Client: The target site has an arginine projecting from a helix, beside a sheet bearing histidines and a tryptophan. The target is a DUF1876 domain-containing protein from Actinomycetota: MHSHPVWRLEVVFTEDDRTTRADVMLDIGEHHHHGWGRAKRDPDDLDMPVVGQEIAAARALIRLAHQLLGAAESEIEEIERQAVHIHE

The starting antibody Fv is: VH: QVQLQESGGGLVQPRGSLKLSCAASGFTFSWYDMNWVRQAPGKGLEWVARIDDKNNEYATYYADSVRDRFTISRDDSQSMLYLQMNNLKTEDTGIYYCVRELDSDEQVYWGQGTTLTVSS VL: DIQLTQSPSSLAVSAGEKVTMNCKSSQNLSPTPFGKFQLAWYRQKPGQSPKLLIYWASNRASGVPDRFTGSGSGTDFTLTISSVQAEDLAVYYCKQNGDKWTFGGGTKLEIK

Modelled complex:
Amino acid sequence: MHSHPVWRLEVVFTEDDRTTRADVMLDIGEHHHHGWGRAKRDPDDLDMPVVGQEIAAARALIRLAHQLLGAAESEIEEIERQAVHIHE
Amino acid sequence: QVQLQESGGGLVQPRGSLKLSCAASGFTFSWYDMNWVRQAPGKGLEWVARIDDKNNEYATYYADSVRDRFTISRDDSQSMLYLQMNNLKTEDTGIYYCVRELDSDEQVYWGQGTTLTVSS
Amino acid sequence: DIQLTQSPSSLAVSAGEKVTMNCKSSQNLSPTPFGKFQLAWYRQKPGQSPKLLIYWASNRASGVPDRFTGSGSGTDFTLTISSVQAEDLAVYYCKQNGDKWTFGGGTKLEIK
């Protein structure tokens, strides 16, 4: 039996008549990462509420991923003493 | 290392125009929201404008004091942030900081500032 | 729009003394869905750009000494310096992270 490190994220939605907002939180030790995204609600798209949540969540998750990549770049630069860029 | 370098400040007469620039390096510019914050001589900090990253469709936000006079923009291919300032007033005088941000204050980085003086 | 009012506007203390300064919001700051108030404290030393001290109302930024403590919720937030050092001479600003950022007017700290 092998153990694996596990990270857990929560995505929370806040909705009103005009927008869907997603907030995501990830804590790794002392590091705190928070991303958010939103999607506008088109009055003509009243039958597709799940699409707004998918778009908002994707935007929040992308912004969180950019925070993780930025932290990794800074840590590698510190070790190797040269600039690095990690592609998405 | 993260660097933000503002430029384009100077002396301008009231009702004049000026465009500020901010050159970014040491990080992937396109991933971040960008802000302008100003500080009048001997006074406090005042947020001016924000432009979101591509994922939020480059949405723009302005302080009421500058709305309709200032335009924030960015060029991700050149890692540049801009502030076009029109119809300048003496109360716009101050140091203008380019400020990087991504959803939390821990992601905030301040430039060194460029000075604008609006004077007859 | 949200206004932040800081008090006192200035104060002078001796090194080693405890300092408390306040930031009051014109509206209740809504926490994130995770219960975090997006209220930060920045320090600006003479001739320098602002530097983050506290985020999420009470979280100390990396490299900030333990003598700096943030607290509060809702409309009332506090920055405390438990034992002031000479290098703490600065103006301190609170900031909130709504759709539009708002800064307080600042508290100037002088060391006698």

Consultant: Every structure and binding effect here is a computed judgement of a modelled interface, not a measurement. Numbering is sequential along each chain. Antibody residues are marked heavy or light; the others, like that arginine, R63, are the target's.

Client: What's the likely effect of heavy D to N at position 53 with N to R at position 55?

Consultant: Likely a loss in binding. In CDR-H2, heavy N53 only hydrogen-bonds to R63, where aspartate forms a salt bridge. Heavy R55 keeps the contacts with R59 and I62. Together they make the loop more positive, which probably suits this arginine-rich patch poorly.

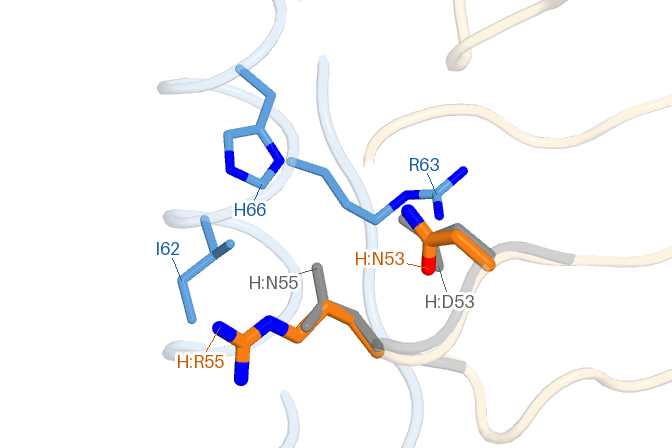
Heavy D to N at position 53 and N to R at 55, old side chains gray and new orange, with target I62, R63 and H66 blue. These views use one predicted model apiece and draw its polar contacts as dashes; the description keeps to bonds found in a majority of the models.

Client: Is it bad news to take heavy D to N at position 33, D to E at 53 and D to A at 103?

Consultant: Yes, predicted binding suffers. Heavy E53 still pairs with R63, but heavy N33 in CDR-H1 manages only a hydrogen bond. In CDR-H3, heavy D103 bridges to R63 and hydrogen-bonds to H34 and W36, whereas alanine merely rests against H34. Losing so much polar contact may explain it.

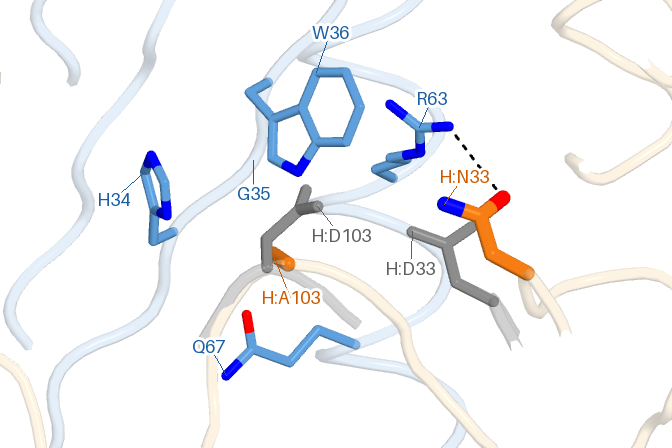
Heavy D to A at position 103 and D to N at 33, with H34, W36 and R63.

Client: With heavy W to L at position 31, L to W at 102 and D to P at 103, is binding more or less avid?

Consultant: Far less avid, by prediction. In the working design, heavy W31 in CDR-H1 lies against H66, L69, H85 and E88, and heavy L102 against R63 and Q67. The variant has no reliable placement, so its contacts can't tell us which substitution matters.

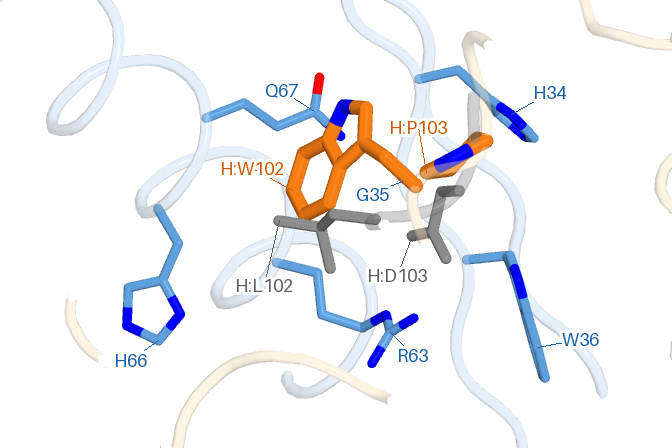
Heavy D to P at position 103 and L to W at 102, overlaid on the earlier pose, with W36, R63 and Q67.

Client: Is the target bound less tightly after heavy D to Y at position 33 and D to Q at 103?

Consultant: Yes, less tightly in the model. Both new side chains hydrogen-bond to R63, but neither is charged, and heavy D53 loses its salt bridge too. Hydrogen bonds seem a poor replacement for all that charge pairing.

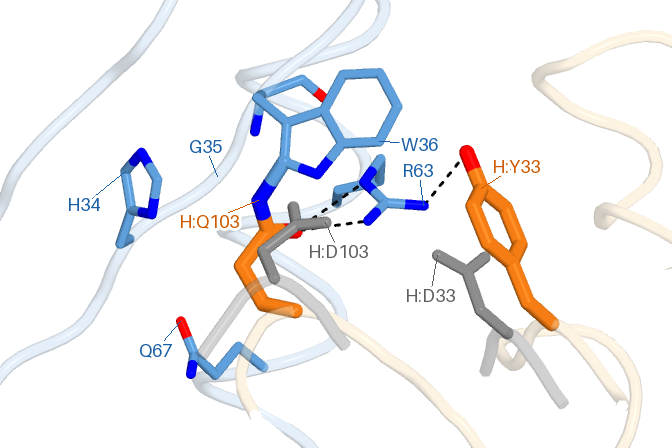
Heavy D to Q at position 103 and D to Y at 33, with H34, W36 and R63.

Client: Does heavy W to I at position 31 with D to E at 103 enhance binding?

Consultant: No, it sharply reduces predicted binding. Isoleucine lacks the broad ring that meets H66 and L69, and glutamate keeps the charge that faces R63 but lengthens its reach. With no dependable pose, the cause stays open.

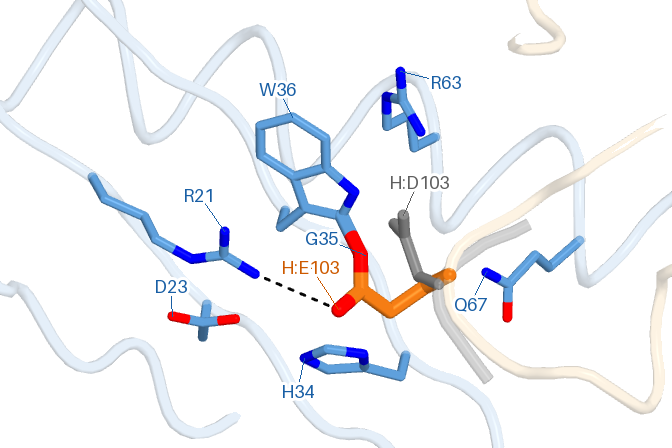
Heavy D to E at position 103, with H34, W36 and R63.

Client: Is heavy W to Y at position 31 with light F to L at 34 favourable or unfavourable?

Consultant: Unfavourable, as computed. Heavy Y31 still touches H66, L69 and E88, but loses tryptophan's hydrogen bonds. In CDR-L1, light F34 spreads over E10, V12, D23, V24 and M25, while leucine reaches only M25. Both sites plausibly prefer the larger, flat side chain.

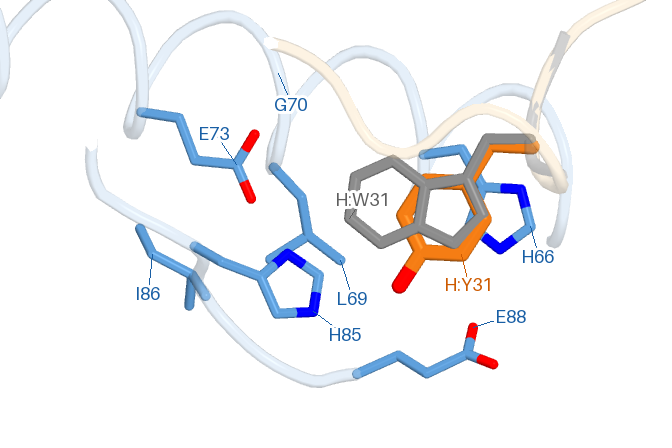
Heavy W to Y at position 31, with H66, L69, H85 and E88.

Client: What should I expect from heavy E to I at position 106, heavy Q to R at 107 and light Q to L at 38?

Consultant: Likely no real change. In CDR-H3, heavy I106 settles against H32, which glutamate only grazes. Heavy R107 gives up Q67 for hydrogen bonds to H32 and H33 and contact with A71. Light position 38 loses a faint touch on H34. The exchanges may cancel, and the working design stays.

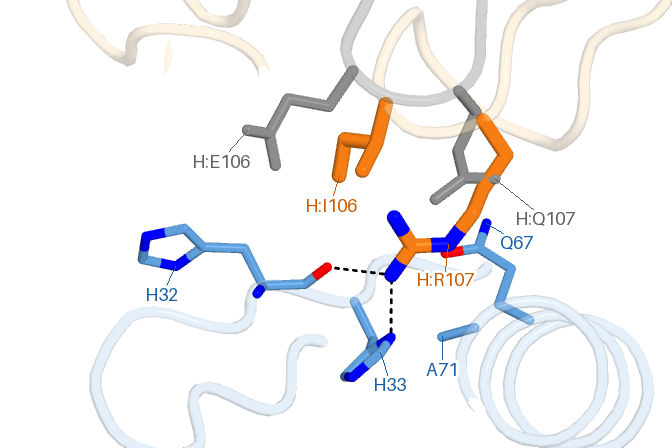
Heavy Q to R at position 107 and E to I at 106, with H32, H33, Q67 and A71.

Client: Is heavy W to K at position 31, D to W at 53 and N to V at 56 bad news?

Consultant: Yes, predicted binding suffers badly. The ring against H66 and an acid paired with R63 both go, along with heavy N56, which only skims the target. No trustworthy pose emerges, so the harm can't be apportioned.

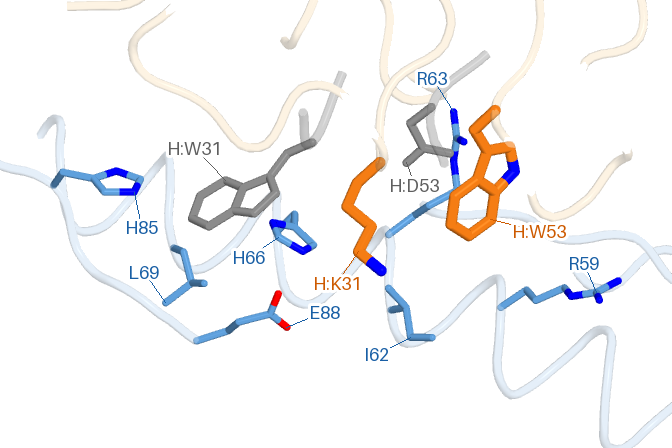
Heavy W to K at position 31 and D to W at 53, with R63, H66 and L69.

Client: Does heavy D to E at position 52, heavy D to S at 103 and light T to Y at 32 bind more or less avidly?

Consultant: More avidly, the prediction says, so this becomes the working design. Heavy E52 in CDR-H2 forms a salt bridge with R38, where the shorter aspartate has no steady contact. Light Y32 in CDR-L1 lies against D23 and H34 and hydrogen-bonds to H34, which threonine scarcely reaches. Heavy S103 holds H34's backbone but releases W36 and R63; heavy D53 also leaves R63, and heavy T28 leaves H85. The new contacts apparently outweigh these losses, though no substitution earns the credit alone.

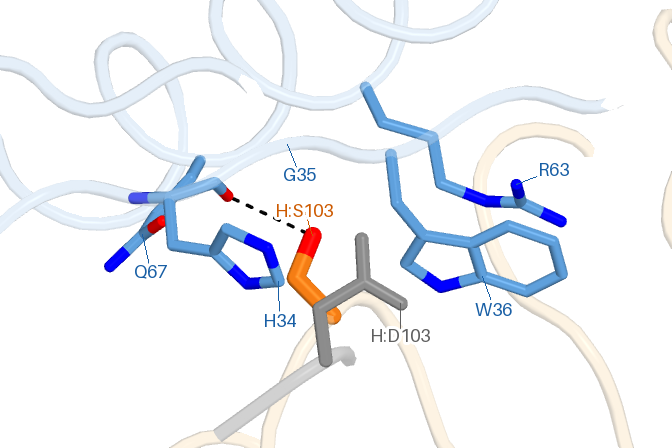
Heavy D to S at position 103, with H34, W36 and R63.

Client: Does the grip loosen after heavy S to R at position 103 and light Y to E at 32?

Consultant: Yes, it is expected to loosen. Heavy R103 trades H34 for W36 and sits near R21, a like charge. Light E32 loses the ring's hold on D23 and H34. Repulsion and the lost H34 contacts could both contribute.

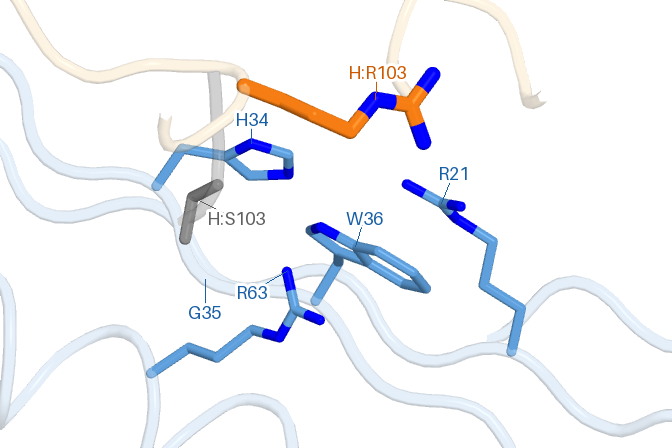
Heavy S to R at position 103, with R21, H34 and W36.

Client: Do heavy D to I at position 33, heavy R to Y at 50 and light D to G at 99 enhance binding?

Consultant: No, predicted binding is about the same. Heavy I33 swaps its salt bridge for packing against W36 and R63, while heavy E52 and D53 take up pairing with R63. Heavy Y50 replaces a like charge near R38 with a hydrogen bond, but light G99 in CDR-L3 forfeits a salt bridge there. These seem to balance, and none is kept.

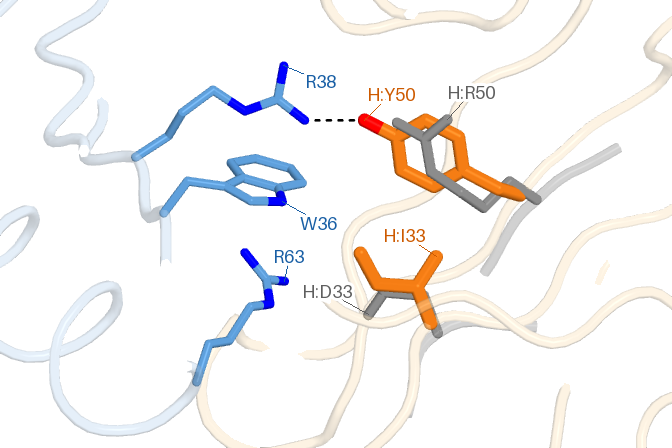
Heavy D to I at position 33 and R to Y at 50, with W36, R38 and R63.

Client: Favourable or unfavourable: heavy D to E at position 33 with L to I at 102?

Consultant: Predicted unfavourable. Heavy E33 keeps the R63 salt bridge. Heavy L102 lies along R63, H66 and Q67, but isoleucine, branching nearer the backbone, meets only Q67. Heavy S103 also loses its H34 hydrogen bond. Poorer fit against the helix is a plausible cause.

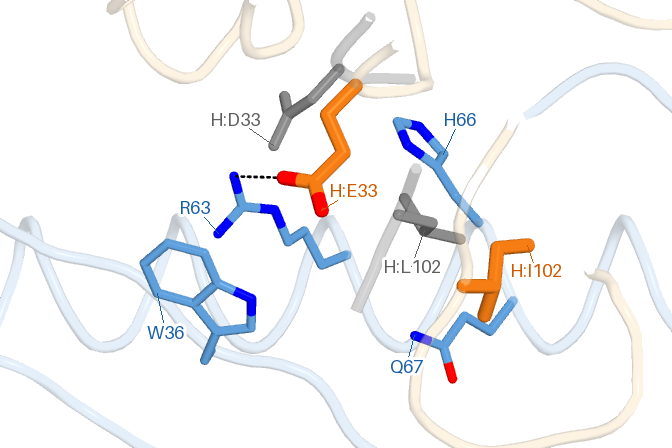
Heavy L to I at position 102 and D to E at 33, with R63, H66 and Q67.

Client: What's the likely effect of heavy S to D at position 104 with Q to W at 107?

Consultant: Likely a gain, and both enter the working design. Heavy D104 hydrogen-bonds to H34 and Q67, linking sheet and helix where serine makes no lasting contact. Heavy W107 keeps Q67, adds a hydrogen bond to it and extends over G70 and A71. Those small residues probably leave room for a flat ring, though the two contributions can't be separated.

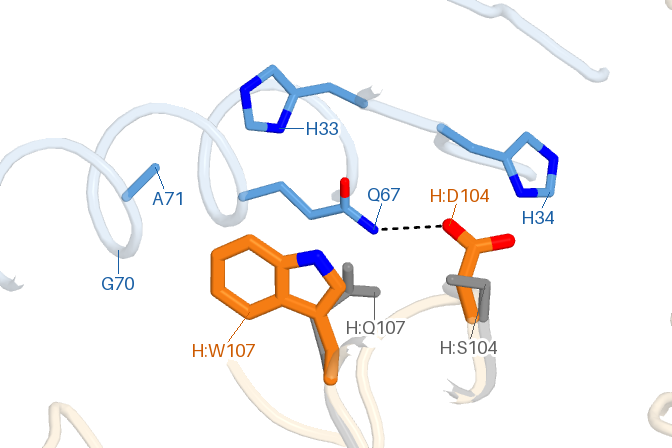
Heavy Q to W at position 107 and S to D at 104, with H34, Q67, G70 and A71.

Client: Is it bad news to have heavy D to R at position 104, light P to L at 33 and light F to I at 34?

Consultant: Yes, modelled binding falls. Heavy R104 abandons H34 and Q67 for W36, close to the positive R21. Light L33 moves from V12 to D23 and H34, while light I34 keeps M25 and trades V24 for V12. The lost hydrogen bonds and repulsion may matter more than that reshuffle.

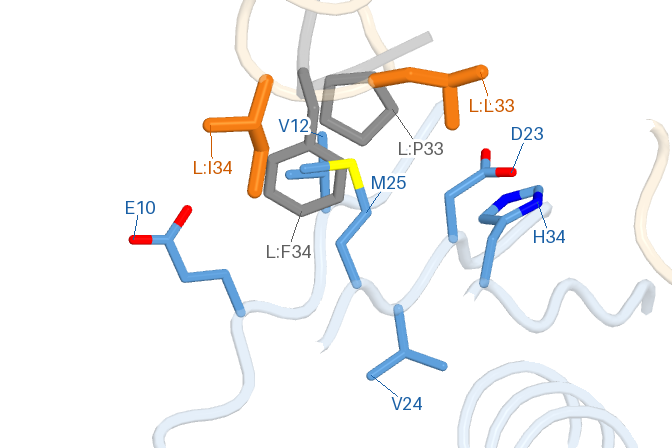
Light F to I at position 34 and P to L at 33, with V12, V24 and M25.

Client: How avid is binding with heavy T to S at position 28, E to Y at 52 and N to R at 56?

Consultant: Predicted to be far less avid. Heavy position 28 just brushes E73 either way. Heavy Y52 rests on W36 instead of bridging to R38 and R63, and heavy R56 moves from R59 to W36. Removing an acid and adding a base among arginines is the likely cost.

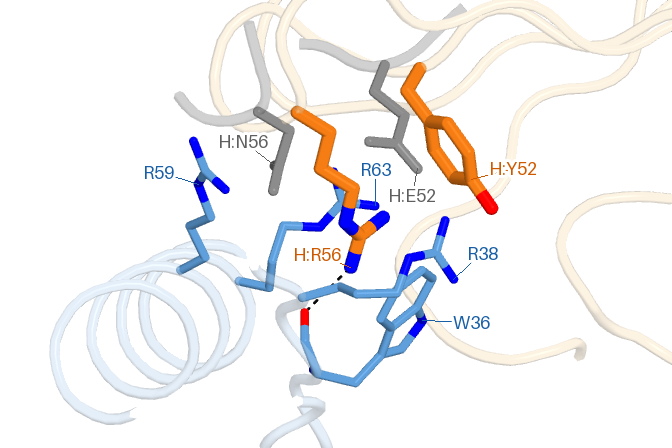
Heavy N to R at position 56 and E to Y at 52, with W36, R38, R59 and R63.

Client: Is the target held less tightly after heavy T to A at position 28 and E to K at 52?

Consultant: Yes, much less tightly by prediction. Heavy A28 loses only that marginal touch on E73. Heavy K52 replaces the R38 and R63 salt bridges with a positive charge beside R63, and heavy Y61 loses its hydrogen bond to R38. Charge reversal is the probable cause.

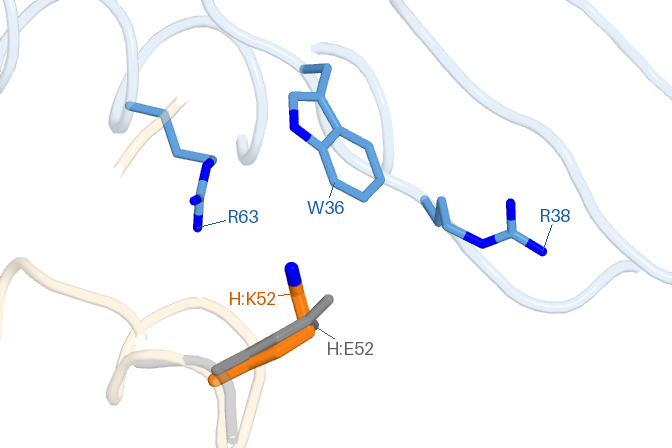
Heavy E to K at position 52, with W36, R38 and R63.

Client: Which design comes out best overall?

Consultant: The one carrying heavy E52, S103, D104 and W107 with light Y32. It is predicted to bind far better than the start, with a confidently modelled interface: VH: QVQLQESGGGLVQPRGSLKLSCAASGFTFSWYDMNWVRQAPGKGLEWVARIEDKNNEYATYYADSVRDRFTISRDDSQSMLYLQMNNLKTEDTGIYYCVRELSDDEWVYWGQGTTLTVSS VL: DIQLTQSPSSLAVSAGEKVTMNCKSSQNLSPYPFGKFQLAWYRQKPGQSPKLLIYWASNRASGVPDRFTGSGSGTDFTLTISSVQAEDLAVYYCKQNGDKWTFGGGTKLEIK

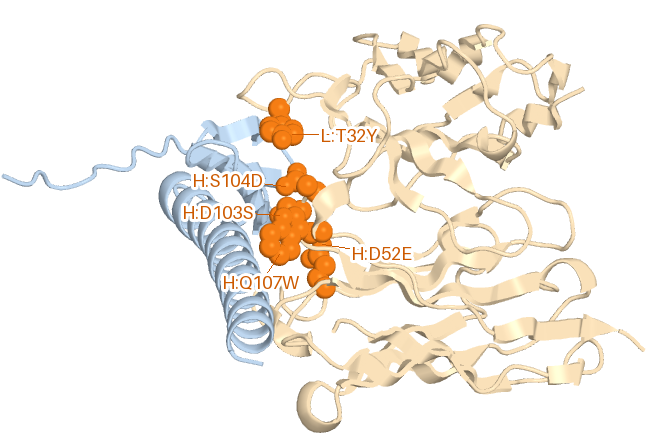
The whole final complex, target pale blue and binder pale orange, with side chains that differ from the start as orange spheres.

Client: So what does this target want from a binder?

Consultant: The predictions favour acids facing its arginines: heavy E52 between R38 and R63, heavy D33 at R63, heavy E57 at R59 and light D99 at R38. Some are negotiable, as heavy D33 and light D99 can go together when other contacts compensate.

Along the helix, they favour heavy W31 against H66 and L69, heavy L102 beside R63 and Q67, and heavy W107 over G70 and A71. Around H34, they favour the short polar side chains of heavy S103 and D104 plus the ring of light Y32, with light F34 covering V24 and M25.

They disfavour new positive charge at heavy positions 52, 55, 56, 103 and 104, stripping several acids from R63, and replacing heavy W31 or light F34. Every substitution comes with others, so these preferences remain inferences.